How does a small protein grip a surface that mixes exposed aromatic rings, small hydrophobic side chains and positive charges? It has to cover the greasy parts while offering partners to the polar groups that it takes away from water. That is the problem posed by this site on a PadR-type transcription regulator from an unclassified Candidatus Heimdallarchaeota archaeon. All structures and binding outcomes here come from computer prediction, with nothing measured at the bench.

The target's sequence: MYKDKKYKPVDRLWKKLRLDNLWMWILKLLMEENKYAYELRQEIKERFKFEPATVTSYAVLYRLERQGYVSEASRSKTPNRKYYEITDLGKEAFELAKKVLNGTMTELLETTE

The starting binder, 78 residues long: NPENMTLAEIKEFVHAGLPLARQIYENPTGELELEQALRQMSDKAKRVFFKLAEPYIDPGAVDFGDDVNDDPLIRQVQ

The binder's first helix touches target Ala53 and Thr54. Its second lies against target Tyr58 and Arg81, and its third against target Tyr62. A loop then runs past target Thr56 and Ala59 toward Trp23 and Arg63. Every swap is made in the binder, and each mutant is compared with the baseline, the best design so far.

What happens with Arg39 to Lys, Lys46 to Tyr, Phe50 to Val and Phe64 to Ser together? The mutant scores far below the baseline. It cannot be placed reliably on the target, so its contacts are unknown. Originally, Arg39 forms a salt bridge with target Glu72, Lys46 touches target Tyr62, Phe50 covers target Tyr58, Ala59 and Tyr62, and Phe64 meets target Trp23, Arg63 and Leu64. Shrinking both phenylalanines plausibly removes too much hydrophobic surface, though no swap is isolated.

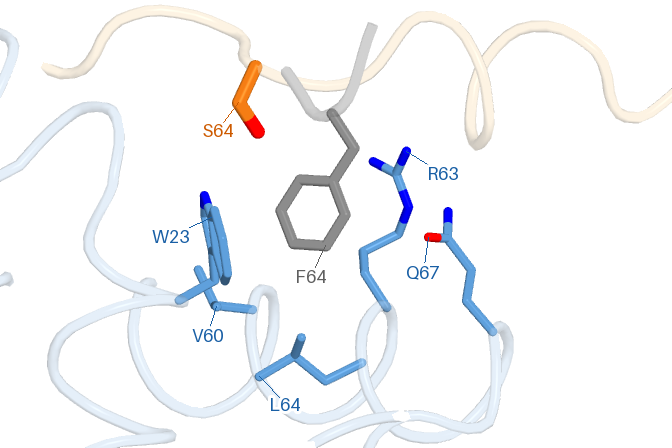
Phe64 to Ser, overlaid on the earlier pose near target Trp23, Arg63 and Leu64, with the old side chain gray, the new one orange and target residues blue. These views use one predicted model apiece and draw its polar contacts as dashes; the text counts only contacts that most of the models share.

How about Glu31 to Tyr, Ala61 to His, Phe64 to Tyr and Val68 to Tyr? This set is predicted to be strongly deleterious. In the second helix, Tyr31 keeps contact with target Tyr38 but gives up the glutamate's hydrogen bonds to target Tyr58 and salt bridge to target Arg81. All three new loop rings touch the target, yet binder Ile57 and Val62 come off target Ala59. Added bulk apparently does not repay these losses.

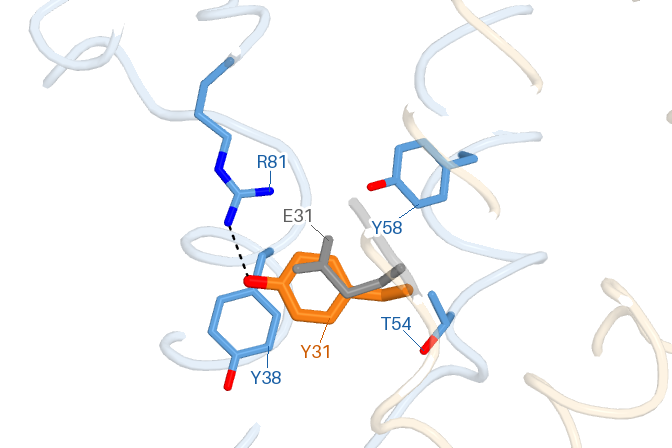
Glu31 to Tyr beside target Tyr38, Thr54, Tyr58 and Arg81.

What follows from Ala16 to Lys, Leu34 to Phe, Val62 to Ala and Val68 to Glu? The combination is expected to enhance affinity, and all four swaps enter the baseline. Phe34, in the second helix, keeps leucine's contact with target Tyr58 and also reaches target Val55. In the loop, Ala62 loses target Val60 but retains target Ala59 and the backbone hydrogen bond to target Arg63. Lys16 has no lasting contact, and Glu68 only grazes the target. Fuller hydrophobic packing is a reasonable explanation, but the credit belongs to the group.

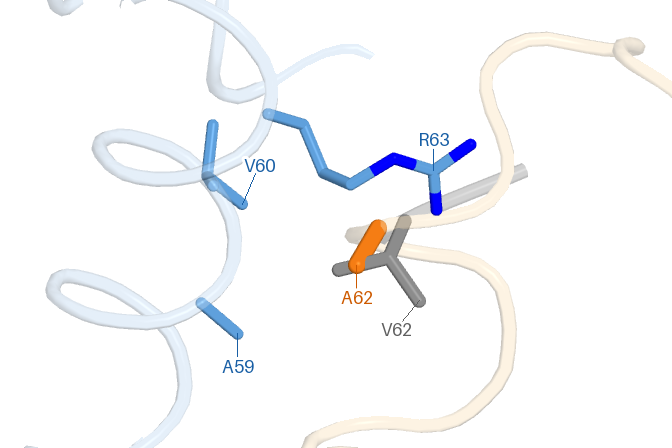
Val62 to Ala beside target Ala59, Val60 and Arg63.

Where do Glu35 to Asp, Lys46 to Leu, Asp58 to Ser and Ala62 to Phe lead? They are expected to reduce affinity sharply. Asp35 keeps the charge but is a carbon shorter, and it misses both target Arg81 and the backbone of target Lys82. Ser58 retains only a backbone hydrogen bond to target Thr56 from the aspartate's network. Leu46 still touches target Tyr62, and Phe62 adds packing against target Arg63. The lost polar bonds may matter, although the swaps cannot be separated here.

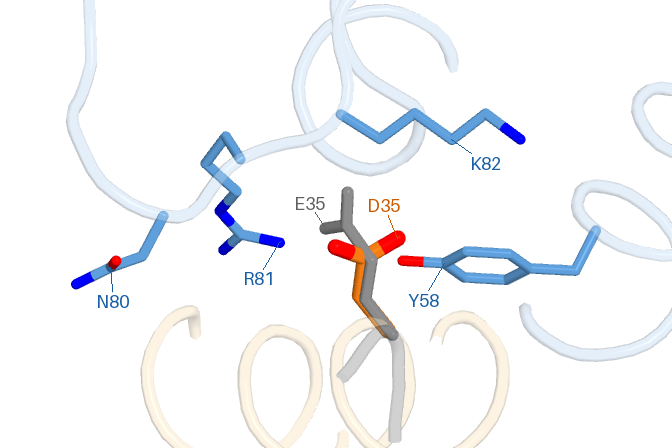
Glu35 to Asp with target Tyr58, Arg81 and Lys82.

What do Glu31 to Ile, Lys46 to Ala, Tyr56 to Phe and Pro59 to Met do? The result scores below the baseline. Ile31 rests on target Tyr38 but can neither hydrogen-bond to target Tyr58 nor pair with target Arg81. The other three keep much the same contacts as before, which makes the missing carboxylate the likeliest suspect.

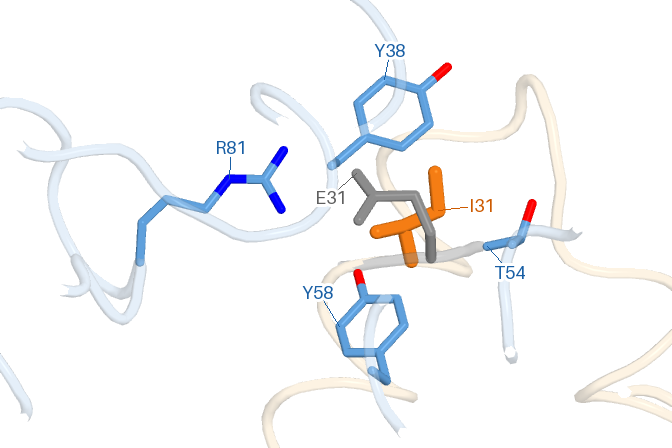
Glu31 to Ile among target Tyr38, Tyr58 and Arg81.

What if the only swap is Asp58 to Gln? It is predicted to be deleterious. This loop residue still hydrogen-bonds to target Thr56 and the backbone of target Ala53, and it now also touches target Leu19 and Pro52, while binder Tyr25 leaves target Ala53. The contacts alone do not explain the drop. A short, charged side chain may simply hold this spot better than a long, neutral one.

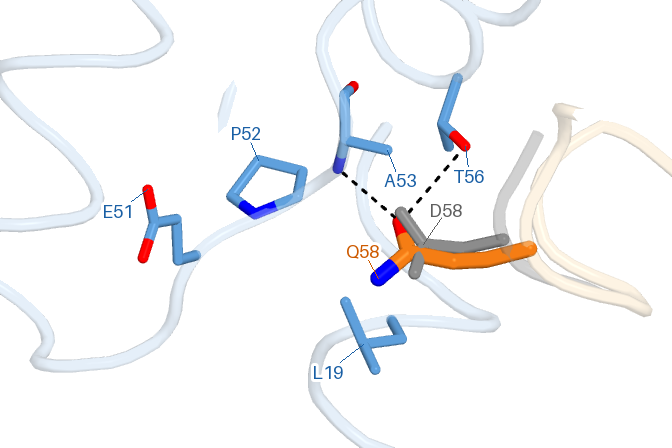
Asp58 to Gln near target Leu19, Pro52, Ala53 and Thr56.

And Arg47 to Tyr on its own? This mutant scores above the baseline and replaces it. Arg47, in the third helix, lies against target Tyr62 and Arg66, putting two positive charges side by side. Tyr47 hardly reaches either residue, so relief of repulsion is a more likely explanation than new packing. The gain comes even though binder Asp43 loses its hydrogen bond to target Tyr62 and binder Lys51 ends up near target Arg63.

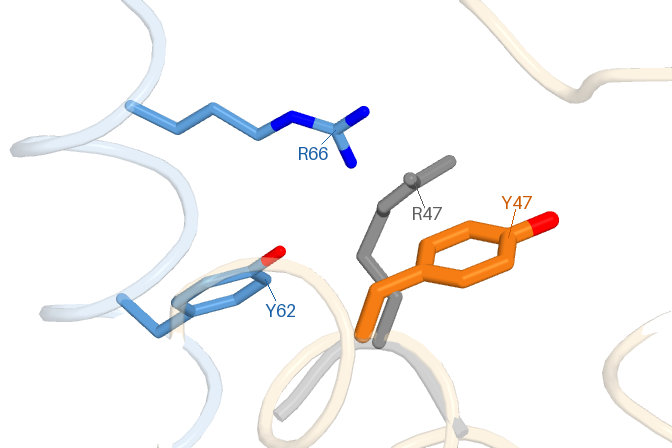
Arg47 to Tyr next to target Tyr62 and Arg66.

How does the design take Glu31 to Ile, Leu32 to Phe, Tyr47 to Val and Ile57 to Glu? A large reduction in affinity is expected. Ile31 again lacks the polar bonds to target Tyr58 and Arg81. Phe32 shifts from target Arg81 to Asn80, and Val47 touches target Tyr62. Glu57 hydrogen-bonds to the backbone of target Thr54, Val55 and Thr56 but abandons target Ala59. Placing a charge where isoleucine covered a hydrophobic patch may cost more than those bonds return.

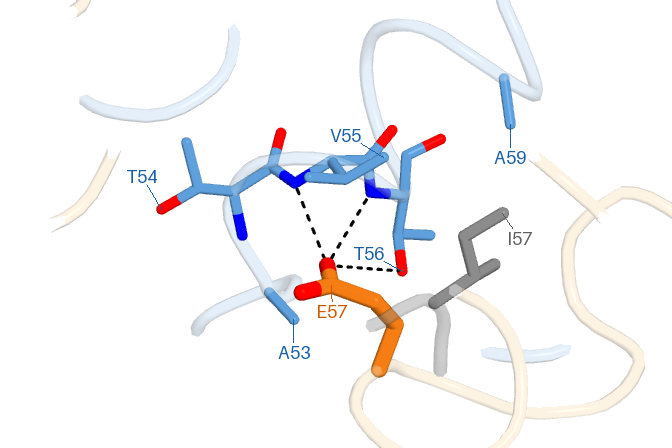
Ile57 to Glu with target Thr54, Val55, Thr56 and Ala59.

What does Asp58 to Gln do now that Tyr47 is present? It scores below this baseline too. Glutamine keeps the hydrogen bonds to target Ala53 and Thr56 and adds one to the backbone of target Glu51, while binder Tyr25 again slips off target Ala53. An extra hydrogen bond does not guarantee a better prediction.

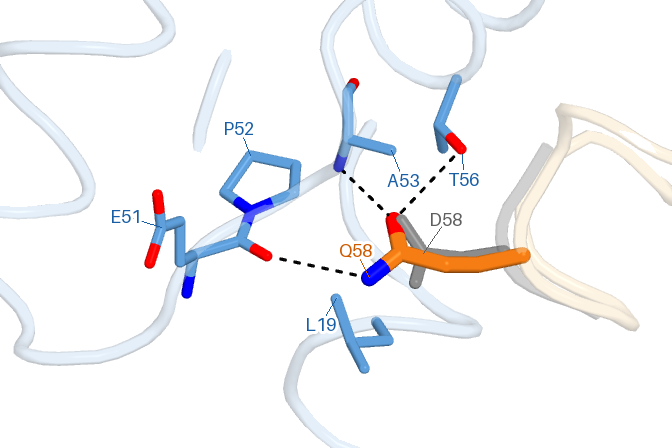
Asp58 to Gln alongside target Glu51, Pro52, Ala53 and Thr56.

What comes of Glu35 to Val, Asp43 to Ser, Ile57 to Ala and Gly60 to Ala? The mutant falls far below the baseline, with no trustworthy bound arrangement to inspect. Asp43 and Gly60 are peripheral in the baseline, whereas Glu35 links target Tyr58, Arg81 and Lys82, and Ile57 covers target Val55, Thr56 and Ala59. Trimming those two is the more plausible cause.

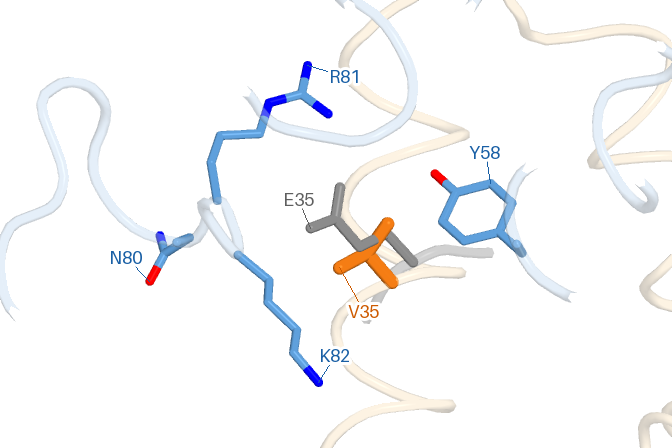
Glu35 to Val, shown with target Tyr58, Arg81 and Lys82.

What is the effect of Pro19 to Ala? It is predicted to be neutral, and the baseline keeps its proline. Neither side chain makes a persistent contact from this spot in the first helix, and the small shifts elsewhere seem to matter little.

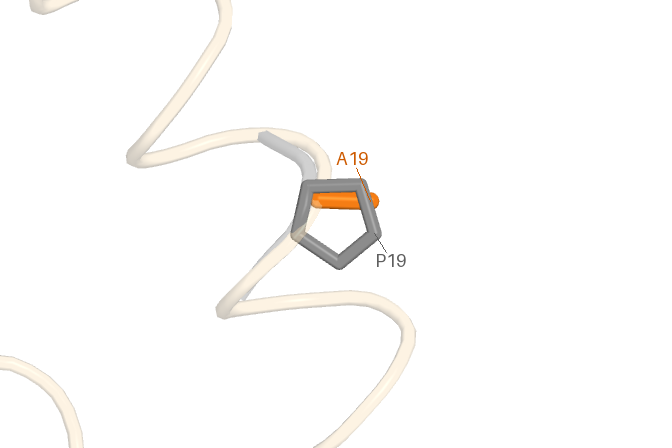
Pro19 to Ala, with no target residue near enough to draw.

How does Leu32 to Phe fare alone? It scores level with the baseline and is not adopted. The ring keeps leucine's contact with target Arg81 and adds target Asn80, whose backbone also gains a hydrogen bond from binder Arg39. Extra hydrophobic area may earn little against such a polar loop.

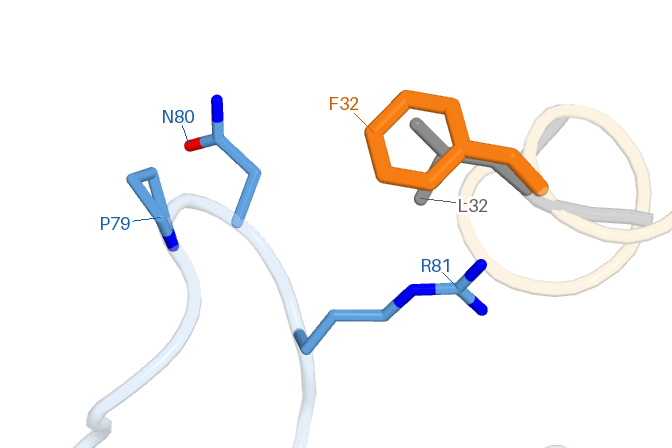
Leu32 to Phe beside target Pro79, Asn80 and Arg81.

What about Arg39 to His, Asp43 to Phe, Lys46 to Arg and Ala61 to Asp? Together they are predicted to be highly deleterious. His39 trades the salt bridge with target Glu72 for a hydrogen bond to target Tyr84. Phe43 settles against target Tyr62, Glu65 and Arg66, while Arg46 pairs with target Glu65 and Asp61 with target Arg63. However, binder Ile24 and Tyr25 lose their original contacts at target Ala53, Thr54 and Val55, suggesting that the new pairings come with a poorer overall fit.

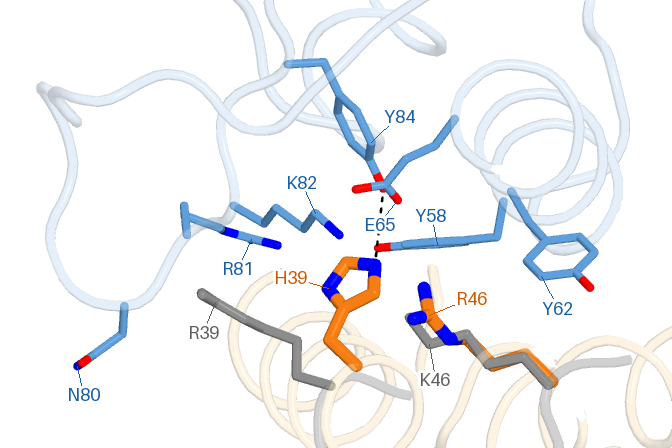
Lys46 to Arg and Arg39 to His, with target Tyr62, Glu65, Lys82 and Tyr84.

What does Ala62 to Phe do by itself? It is expected to reduce affinity greatly. The ring keeps target Ala59 and reaches target Tyr62 and Arg63, but the backbone hydrogen bond to that arginine disappears. Both valine and alanine make this bond. So does phenylalanine in the earlier four-swap mutant, so crowding of the loop is a safer inference than the loss of that bond alone.

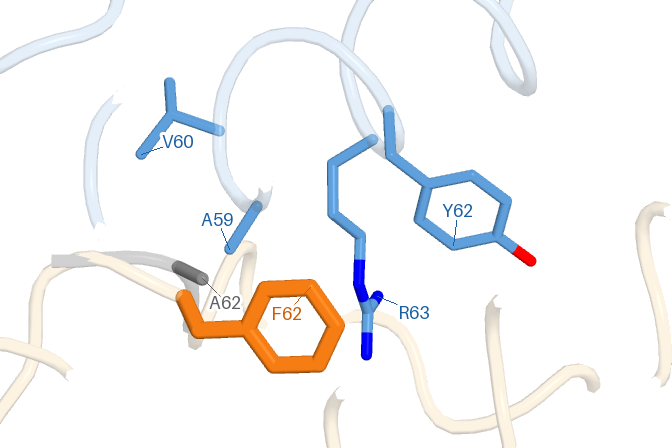
Ala62 to Phe among target Ala59, Val60, Tyr62 and Arg63.

How do Tyr25 to Lys, Tyr47 to Arg, Phe49 to Leu and Asp58 to Gln combine? They score far below the baseline. Lys25 gives up target Ala53, Arg47 restores the positive charge beside target Arg66, and Gln58 misses the backbone of target Ala53. Position 49 has no stable contact either way. Arg47 and Gln58 have each been disfavored in isolation, so their costs may add up here.

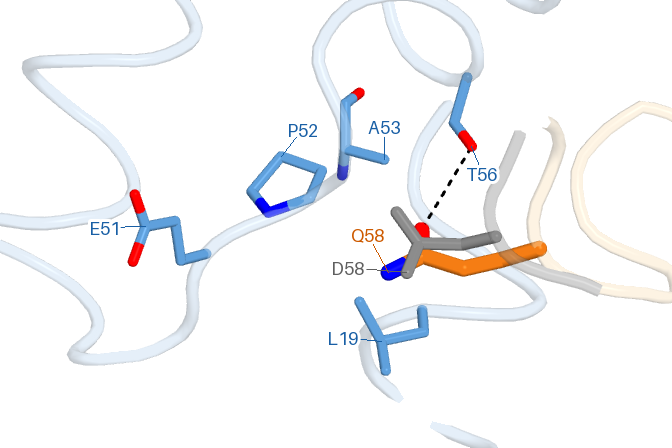
Asp58 to Gln in the vicinity of target Leu19, Ala53 and Thr56.

What is the outcome of Tyr25 to Trp, Glu31 to Arg, Gln36 to Met and Ala61 to Glu? The prediction is strongly deleterious. Arg31 loses the bonds to target Tyr58 and Arg81, bringing positive charge where an acid served. Trp25 moves from target Ala53 to Thr54 and Tyr58, and Met36 stays peripheral. Glu61 finds the backbone of target Asn21 and Leu22, but binder Ile24 and Phe34 both leave target Val55. The charge reversal is a likely contributor.

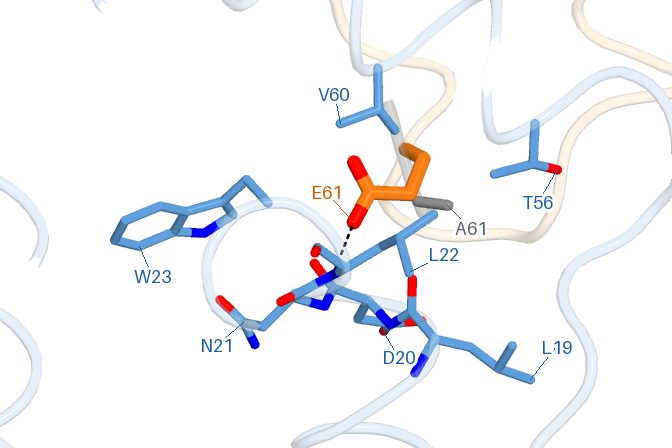
Ala61 to Glu near target Asp20, Asn21, Leu22, Thr56 and Val60.

What happens when Glu35 to Gln is the sole swap? Affinity is expected to drop steeply. Glutamine has nearly the same shape but no charge. It merely touches target Lys82, losing the salt bridge to target Arg81 and the hydrogen bonds to target Tyr58 and the Lys82 backbone. Taken with the aspartate and valine mutants, this suggests that the position needs both charge and reach.

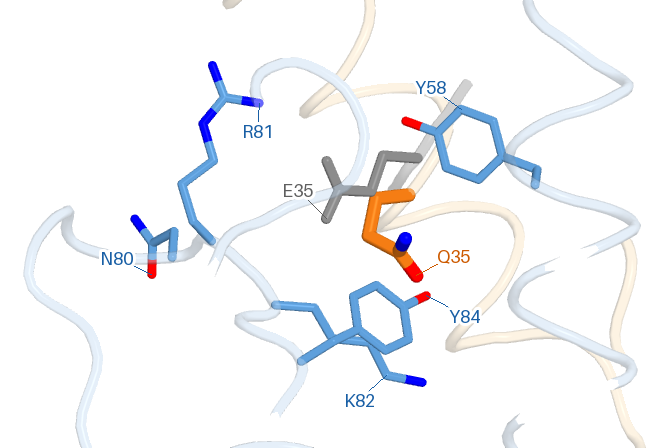
Glu35 to Gln with target Tyr58, Arg81 and Lys82.

How does the design respond to Phe64 to Leu? The swap is predicted to be neutral, so phenylalanine stays. Leucine covers the same target Trp23, Arg63 and Leu64. Its backbone gains a hydrogen bond to target Gln67, while binder Ala62 loses the one to target Arg63. This patch appears to accept a sizable hydrophobic group without requiring a ring.

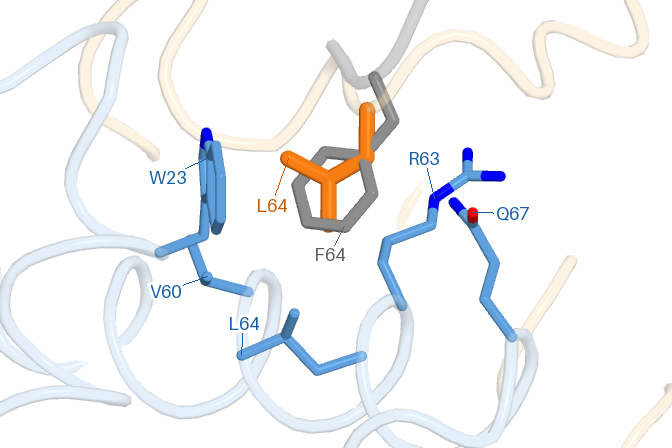
Phe64 to Leu beside target Trp23, Arg63, Leu64 and Gln67.

What do Leu38 to Arg, Tyr56 to Gln, Ile57 to Met and Phe64 to His give? The mutant scores far below the baseline, and its position on the target is too uncertain to read. In the baseline, these residues cover target Tyr58, Val55, Ala59 and Trp23, among others. Three of the replacements are more polar, which probably weakens several hydrophobic patches at once.

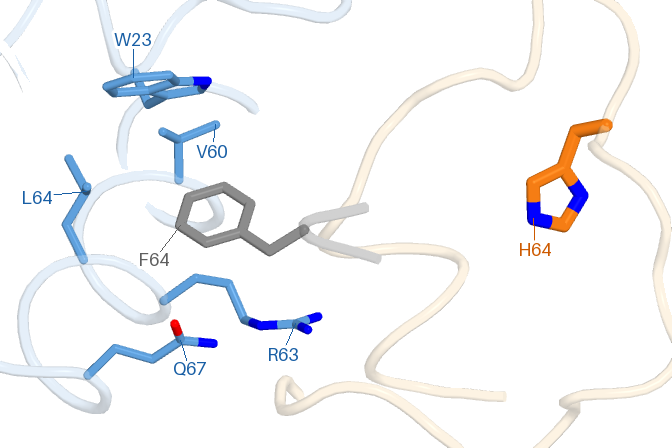
Phe64 to His, superimposed on the earlier pose near target Trp23, Arg63 and Leu64.

The best design overall carries Ala16 to Lys, Leu34 to Phe, Arg47 to Tyr, Val62 to Ala and Val68 to Glu. It scores far above the starting binder, and its interface is predicted with confidence.

Its sequence: NPENMTLAEIKEFVHKGLPLARQIYENPTGELEFEQALRQMSDKAKYVFFKLAEPYIDPGAADFGDDENDDPLIRQVQ

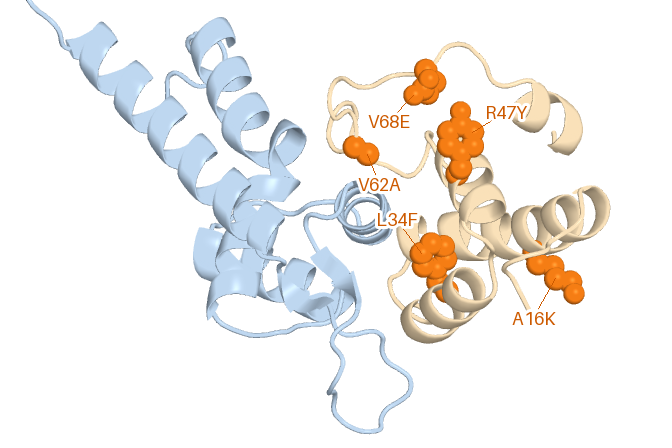
The final complex, with the target pale blue, the binder pale orange and side chains that differ from the start as orange spheres.

So what does this target want? The predictions favor acidic side chains at target Tyr58 and Arg81. The case is clearest for binder Glu35, while the support for Glu31 comes only from combined swaps. They also favor aspartate over glutamine at binder position 58, against target Thr56 and the Ala53 backbone.

Around these polar anchors, the preferred design lays Phe34, Leu38, Phe50, Tyr56 and Ile57 over the surface formed by target Val55, Tyr58, Ala59 and Tyr62, though none is tested alone. Binder position 64 takes phenylalanine or leucine against target Trp23 and Leu64. Position 62 does best small, and position 47 does better with neutral tyrosine than with arginine beside target Arg66.

The predictions argue against neutralizing or shortening the glutamates, forcing a ring into position 62, and making the hydrophobic contacts smaller or more polar. Added contacts are a poor guide on their own, since several mutants gain them and still score lower.